Client: The target is a Rieske 2Fe-2S domain-containing protein from Mucilaginibacter, possibly just one domain of it: MKGFTQIQGNIFVEPCKDCGERPVVEQQKGLFIVRCPKHDSHYQTKPGFVDINDWNLKNKVHTSLGATDTKPSKEAS

The starting binder is an antibody Fv: VH: EVQLVESGGGLVQPGGSLRLSCAASGFTLDDHAIHWVRQAPGKGLEWVGAIDPDLDFTNYADSVKGRFTISADTSKNTAYLQMNSLRAEDTAVYYCARDGDGYLSPGFAYWGQGTLVTVSS VL: DIQMTQSPSSLSASVGDRVTITCRASQVILNFLAWYQQKPGKAPKLLIYAYDKLASGVPSRFSGSGSGTDFTLTISSLQPEDFATYYCQQLFSSPLTFGQGTKVEIK

Structure prediction before any mutation:
């Protein structure tokens, strides 16, 4: 993808909630967006400065609604 | 040759208003973001705000938000900083600056020479 | 806001010295860091963009390094024209904050 910066793996970013891809930084004229690298229809931050916090908030997936998981067994050894 | 020339600085009383201009040449404002940066006498650099007219983007530092407005007239290739409700702490040299030439090149590659704004009774 | 803390605030050095100035961001800023040189009465001049890229016309004795939050400007052999104040700036998120500056003076 021309004109983007990969976000290094040791830097925390949420994956795209719709496809699971790691986001990239893309330049638009003198500004930047954080976006899914593959799909224009998935969330993109508005053009501006790099906004990883906004990306992370919008792509956070909540998985603990009314948990049905069994407790893991606990062994004191 | 890329050039930025600020103008409109001067002496103004607290509570007053002033408009600065940033005349650009050698490039079109349509393609770039213009930033305003100020420097109080003997102090460091402070980013004030930015405009990218083609992307309908403005953004401001909290210290000036609500008092300063950045605009552009692309037909004149000029950006403006409207300063209202001026305070003594707004006294500074005001620069306009442009993003770099390269893609994904964060940094202000071009600066004007600055214009002095003095807010004093 | 992302704070940019430069160290030292000032230093004295002789021509020929190796000079190192550090800049620490309070949050990760990727490669969105620039270094500027400023002489009295003049506008800042871009030295380093994208944390380690040398700006056009800047001598090769200047170099940038670092990652994430910790960045360094190095002048390998200080020249008489290098006595100035140096600023780092993050261009990652608003406001695009500068460090407080490092004044390099002749010894």
């Amino acid at each position: 993808m021309k004109g983007f910066t990969q976000i290094q793996g040791n830097i925390f970013v949420e994956p795209c909630k719709d496809c699971g891809e790691r986001p990239v930084v893309e330049q638009q004229k003198g500004l930047f967006i954080v976006r899914c690298p593959k799909h224009d229809s998935h969330y993109q931050t508005k053009p501006g400065f790099v906004d990883i916090n906004d990306w992370n908030l919008k792509n956070k997936v909540h998985t603990s609604l009314g948990a049905t998981d069994t407790k893991p067994s606990k062994e004191a050894s | 040759e890329v050039q930025l020339v600020e103008s409109g600085g001067g002496l103004v009383q607290p509570g007053g208003s002033l408009r600065l201009s940033c005349a650009a040449s050698g490039f079109t404002l349509d393609d770039h973001a213009i930033h305003w940066v100020r420097q109080a006498p003997g102090k460091g650099l402070e980013w004030v705000g930015a405009i990218d007219p083609d992307l309908d983007f403005t953004n401001y530092a909290d210290s000036v938000k609500g008092r300063f407005t950045i605009s552009a007239d692309t037909s004149k290739n000029t950006a403006y900083l409207q300063m209202n409700s001026l305070r003594a702490e707004d006294t500074a040299v005001y620069y306009c600056a442009r993003d770099g030439d390269g893609y994904l090149s964060p940094g202000f590659a071009y600066w004007g020479q600055g214009t002095l704004v003095t807010v004093s009774s | 806001d992302i704070q940019m803390t430069q160290s030292p605030s000032s230093l004295s050095a002789s021509v020929g010295d190796r000079v190192t100035i550090t800049c620490r961001a309070s949050q990760v800023i990727l490669n969105f860091l620039a270094w500027y040189q400023q002489k009295p009465g003049k506008a800042p001049k871009l030295l380093i963009y994208a944390y380690d890229k040398l700006a056009s016309g800047v001598p090769s004795r200047f170099s940038g390094s670092g990652s994430g939050t910790d960045f360094t400007l190095t002048i390998s052999s200080l020249q008489p024209e290098d006595f100035a104040t140096y600023y780092c700036q993050q261009l990652f998120s608003s406001p695009l904050t500068f460090g407080q500056g490092t004044k390099v003076e002749i010894k």

Where do they meet?

Consultant: The site takes in the target's strand residues V25, Q27, Q28, L31 and F32, and loop residues T5, I7, Q8, I11, K29, G30 and P47 to V50. All structures and outcomes here are model predictions, with nothing measured in an assay. Numbering runs sequentially along each chain, with HC for heavy and LC for light.

Initially, HC D31 and D54 form salt bridges with target K29. Target F49 is surrounded by HC H35, W47, F57 and N59 and LC S94 and L96, while LC V28 and L30 cover target I11. Each variant is compared with the parent sequence, the best design up to that point.

Client: What does HC D31->T do?

Consultant: It ranks lower, so the parent sequence stays. The aspartate in CDR-H1 pairs with target K29, and threonine has no charge to offer. Losing that attraction may matter, but the variant has no reliable pose from which to tell.

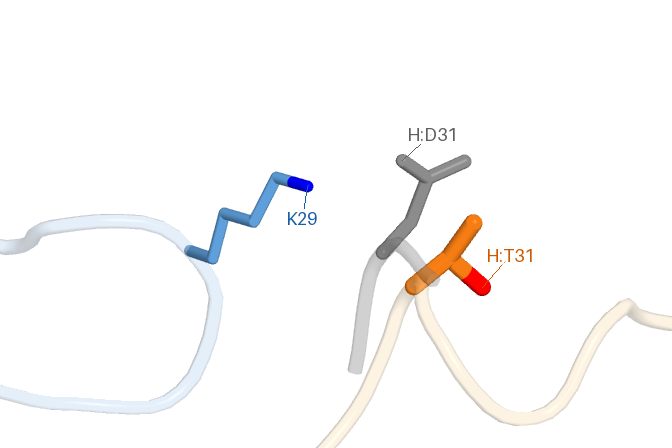
HC D31->T beside target K29, with the old side chain gray, the new one orange and target residues blue. These views use one predicted model apiece and draw its polar contacts as dashes; the text counts only contacts that most of the models share.

Client: And HC L55->F?

Consultant: Predicted affinity rises, and this becomes the parent sequence. In CDR-H2, leucine lies against target Q28 and L31. Phenylalanine keeps both and reaches K29 and P47, so a broad ring probably covers this patch more fully. The HC S105 backbone also gains a hydrogen bond to target Q27.

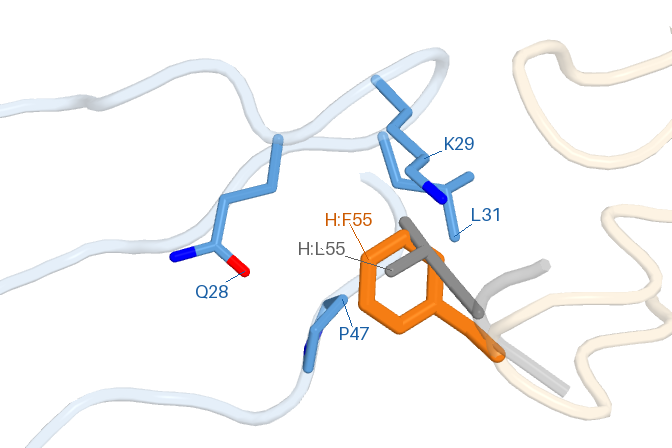
HC L55->F with target Q28, K29, L31 and P47.

Client: What about LC L30->A?

Consultant: It is predicted to bind worse and is dropped. This CDR-L1 leucine rests on target I7 and I11, whereas alanine only grazes Q8 and I11. A methyl group seems too small to cover the isoleucines.

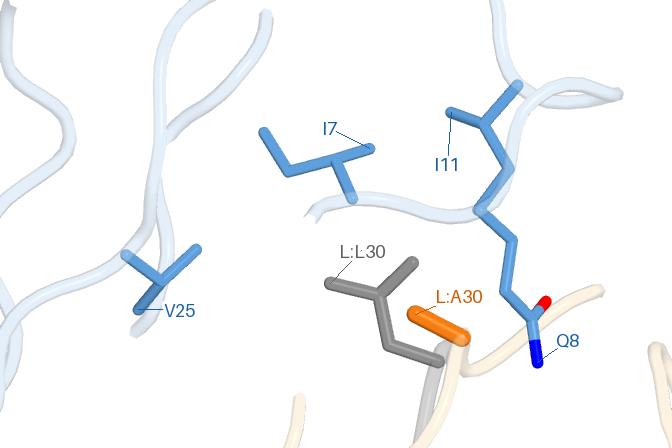
LC L30->A with target I7, Q8, I11 and V25.

Client: How does LC S93->F fare?

Consultant: It is inferior by the score. The CDR-L3 serine brushes target F49 and V50, while the ring meets target N53 instead. The hydrogen bond from HC S105 to target Q27 disappears, as does LC F32's contact with target V25. The added bulk may shift the fit, and the serine stays.

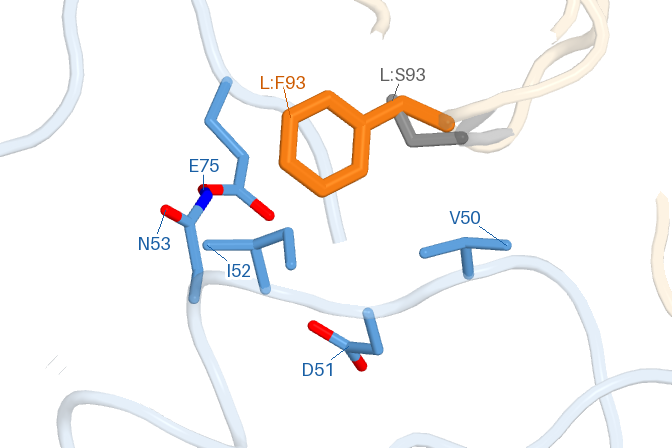
LC S93->F with target V50, D51, I52 and N53, the old binder laid onto the new pose.

Client: What comes of HC P106->L + LC F92->L + LC S93->N?

Consultant: The combination ranks higher and is carried forward whole. In CDR-H3, HC L106 settles against target F32, which proline hardly reaches. LC L92 gives up target I52 but keeps its contact and backbone hydrogen bond with V50. LC N93 adds a hydrogen bond to the V50 backbone, a natural role for an amide.

This variant also loses the HC S105 bond to target Q27 and the LC F32 contact with target V25, so those losses need not be decisive. No single substitution can take the credit.

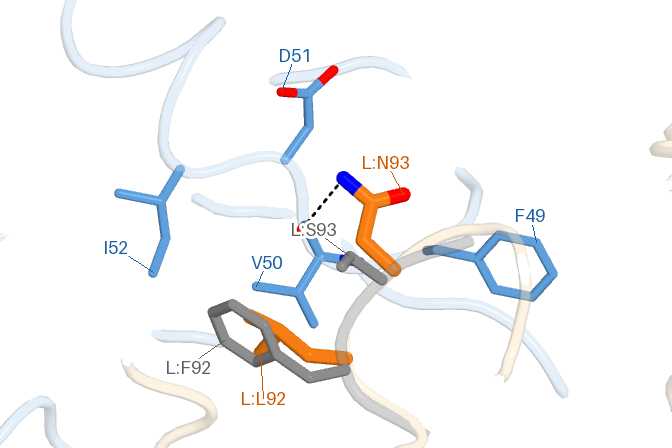
LC F92->L + LC S93->N with target F49, V50, D51 and I52.

Client: And LC S94->N?

Consultant: Predicted affinity falls sharply, so serine is retained. It sits against target F49, and the asparagine variant yields no dependable pose. My inference is that a larger polar group fits poorly beside that enclosed ring.

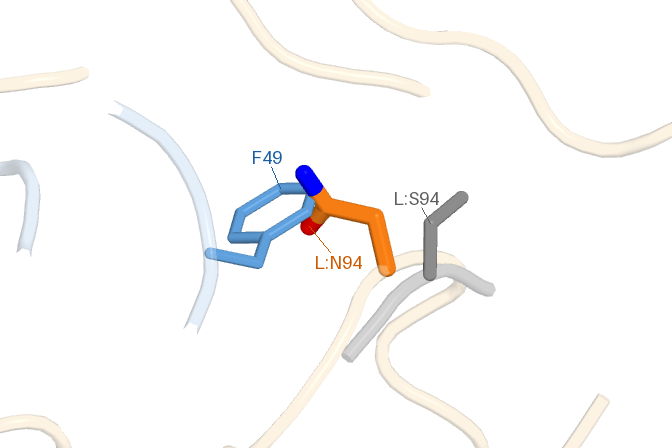
LC S94->N near target F49, the variant laid onto the earlier design's pose.

Client: What happens with HC D52->Q?

Consultant: It is superior by the score and becomes the parent sequence. The CDR-H2 aspartate touches target L31. Glutamine, longer and neutral, keeps that contact, lies along K29 and hydrogen bonds to its backbone. HC A33 gains a backbone bond with target K29, and HC D99 meets target G30.

In exchange, HC D31 loses its salt bridge, and HC Y103 its bonds to the backbone of target G3 and Q27. A closer hold on the K29 backbone appears to outweigh these.

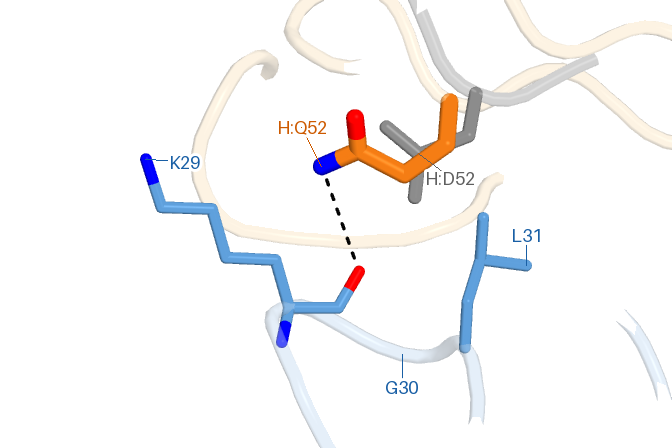
HC D52->Q with target K29, G30 and L31.

Client: How about HC F57->Y + LC L92->G?

Consultant: The pair ranks about level, and neither is kept. Tyrosine in CDR-H2 retains target L31 and G48 but lets go of F49. Glycine loses the side-chain contact with target V50 while preserving the backbone bond. New contacts may compensate: the HC L104 and LC I29 backbones bond to target Q27 and Q8 respectively, and LC L30 reaches target I7.

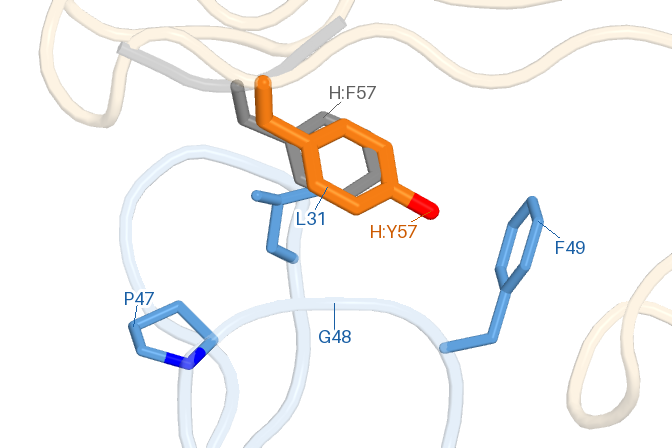
HC F57->Y with target L31, P47, G48 and F49.

Client: And LC L30->P + LC N93->F?

Consultant: That variant is predicted to bind worse and is set aside. Proline touches target I7 and I11, where this parent's leucine touches only I11. LC N93 by now just skims target F49 and V50, and phenylalanine skims V50 alone.

LC N31 gains contacts with target T5, Q6 and Q8, but LC F32 leaves target F32, and LC L92 loses its backbone bond to target V50. Given its earlier showing, F93 is a suspect, though proline could contribute.

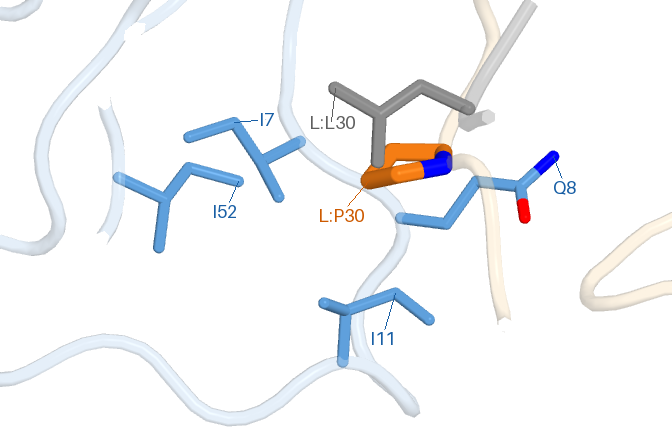
LC L30->P with target I7, Q8, I11 and I52.

Client: What does LC L92->G do alone?

Consultant: Predicted affinity is essentially unchanged, and leucine stays. Again the side-chain contact with target V50 goes, the backbone bond survives, and the same contacts with target Q27, Q8 and I7 appear. HC D99 loses target G30. LC position 92 seems to work mainly through its backbone, and the result suggests HC F57->Y is roughly neutral too.

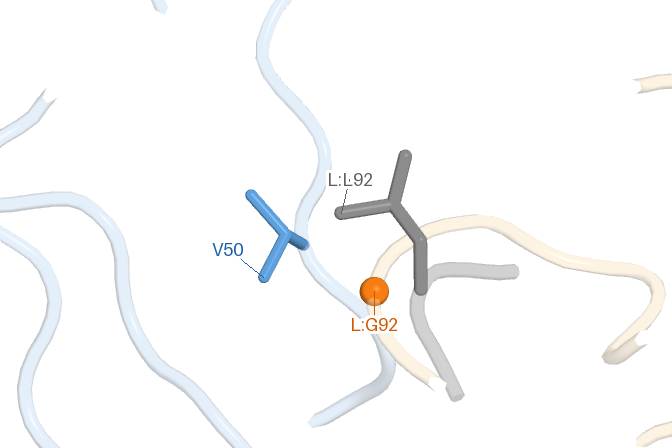
LC L92->G beside target V50.

Client: And HC D30->S?

Consultant: It makes no real difference to the ranking and is not adopted. Both residues sit at the fringe of target K29, so this CDR-H1 charge probably contributes little.

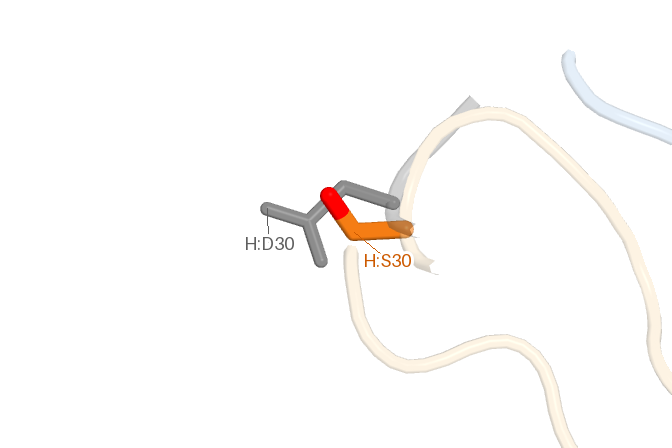
HC D30->S, with no target residue close enough to be drawn.

Client: What about HC L106->H + LC L91->V?

Consultant: This pair is predicted to bind better and forms the new parent sequence. Histidine has no lasting target contact, whereas HC L106 leans on target F32. At LC position 91 in CDR-L3, both residues scarcely reach target F32.

The gains lie elsewhere in CDR-H3: HC G102 makes a backbone bond with target G30, HC Y103 rests on target Q27, and the HC L104 backbone bonds to Q27. The substitutions may let the loop seat differently, but their own contacts don't explain the result, and their effects can't be separated.

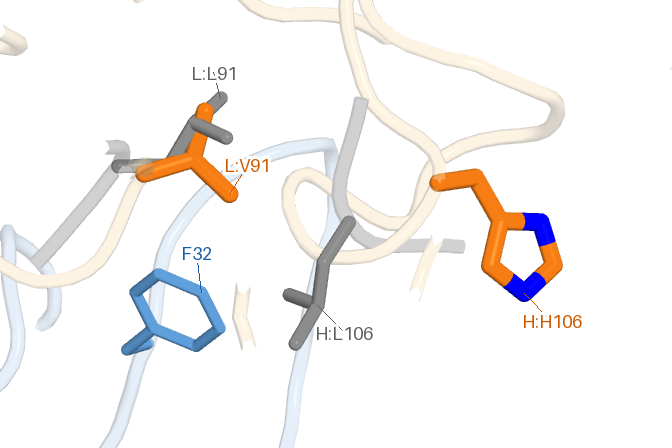
HC L106->H + LC L91->V near target F32.

Client: How does LC V28->T fare?

Consultant: It is on a par by the score, so valine remains. Similar in shape, threonine keeps the CDR-L1 contact with target I11 and adds a hydrogen bond to Q8. That bond may merely replace one with water.

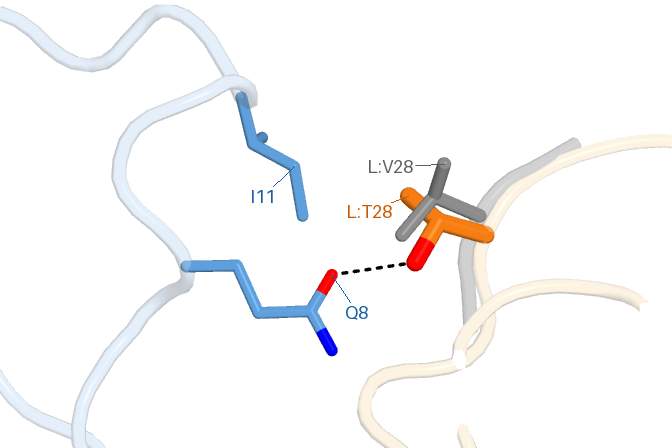
LC V28->T with target Q8 and I11.

Client: And HC D54->E + LC L96->F?

Consultant: The variant ranks far lower and is discarded. Glutamate in CDR-H2 keeps the contact and salt bridge with target K29, and phenylalanine in CDR-L3 still meets target F49. HC D31 even regains its salt bridge, while HC S105 loses target F32. These contacts don't account for so large a drop. Both side chains grow, so crowding is possible at either position.

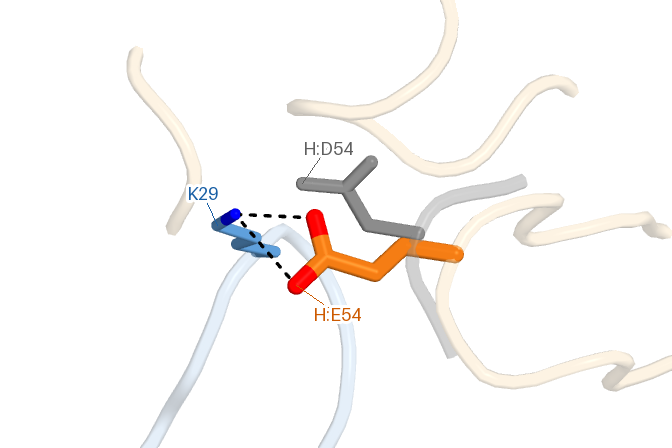
HC D54->E beside target K29.

Client: What about HC D31->Q?

Consultant: Predicted affinity holds steady, and the parent sequence stands. Aspartate now has only a glancing contact with target K29, while glutamine lies against it. The charge seems dispensable here, so threonine's earlier setback may reflect its branched shape or a parent that still relied on the salt bridge.

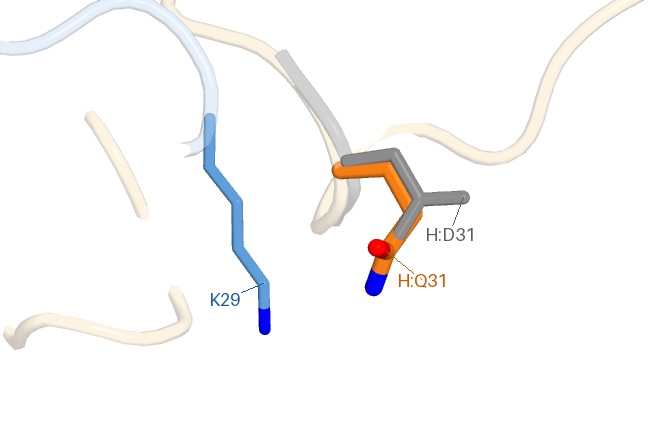
HC D31->Q beside target K29.

Client: Which design is best overall?

Consultant: The one carrying HC D52->Q + L55->F + P106->H and LC L91->V + F92->L + S93->N. It ranks far higher than the start, with a confidently predicted interface: VH: EVQLVESGGGLVQPGGSLRLSCAASGFTLDDHAIHWVRQAPGKGLEWVGAIQPDFDFTNYADSVKGRFTISADTSKNTAYLQMNSLRAEDTAVYYCARDGDGYLSHGFAYWGQGTLVTVSS VL: DIQMTQSPSSLSASVGDRVTITCRASQVILNFLAWYQQKPGKAPKLLIYAYDKLASGVPSRFSGSGSGTDFTLTISSLQPEDFATYYCQQVLNSPLTFGQGTKVEIK

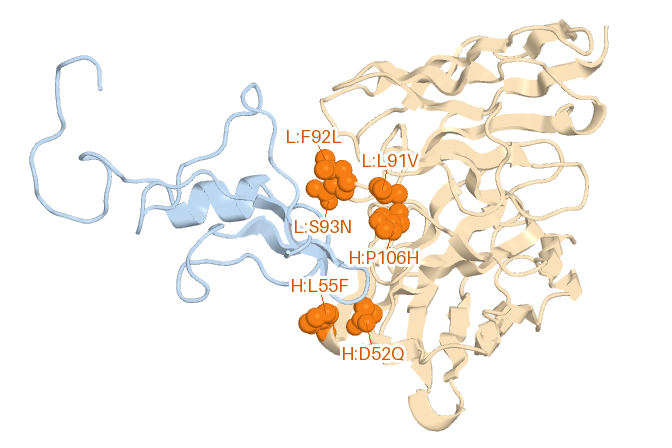
The whole final complex, target pale blue and binder pale orange, with side chains that differ from the start as orange spheres.

Client: So what does this target want from a binder?

Consultant: The predictions favor a close hold on target Q27 to F32. That means an amide at HC 52 for the K29 backbone and an aromatic ring at HC 55 over Q28, L31 and P47. HC D54 supplies the salt bridge to K29, and the CDR-H3 backbone bonds to Q27 and G30.

Target F49 sits among HC W47, F57 and N59 and LC N93, S94 and L96, with small serine preferred to asparagine at LC 94. Target V50 takes hydrogen bonds from the LC 92 backbone and LC N93, and target I11 suits a sizeable hydrophobic residue such as LC L30.

The predictions argue against alanine at LC 30, phenylalanine at LC 93, threonine at HC 31 in the starting design, and enlarging HC 54 and LC 96 together. Swaps at the rim, such as HC D30->S or LC V28->T, are expected to change little.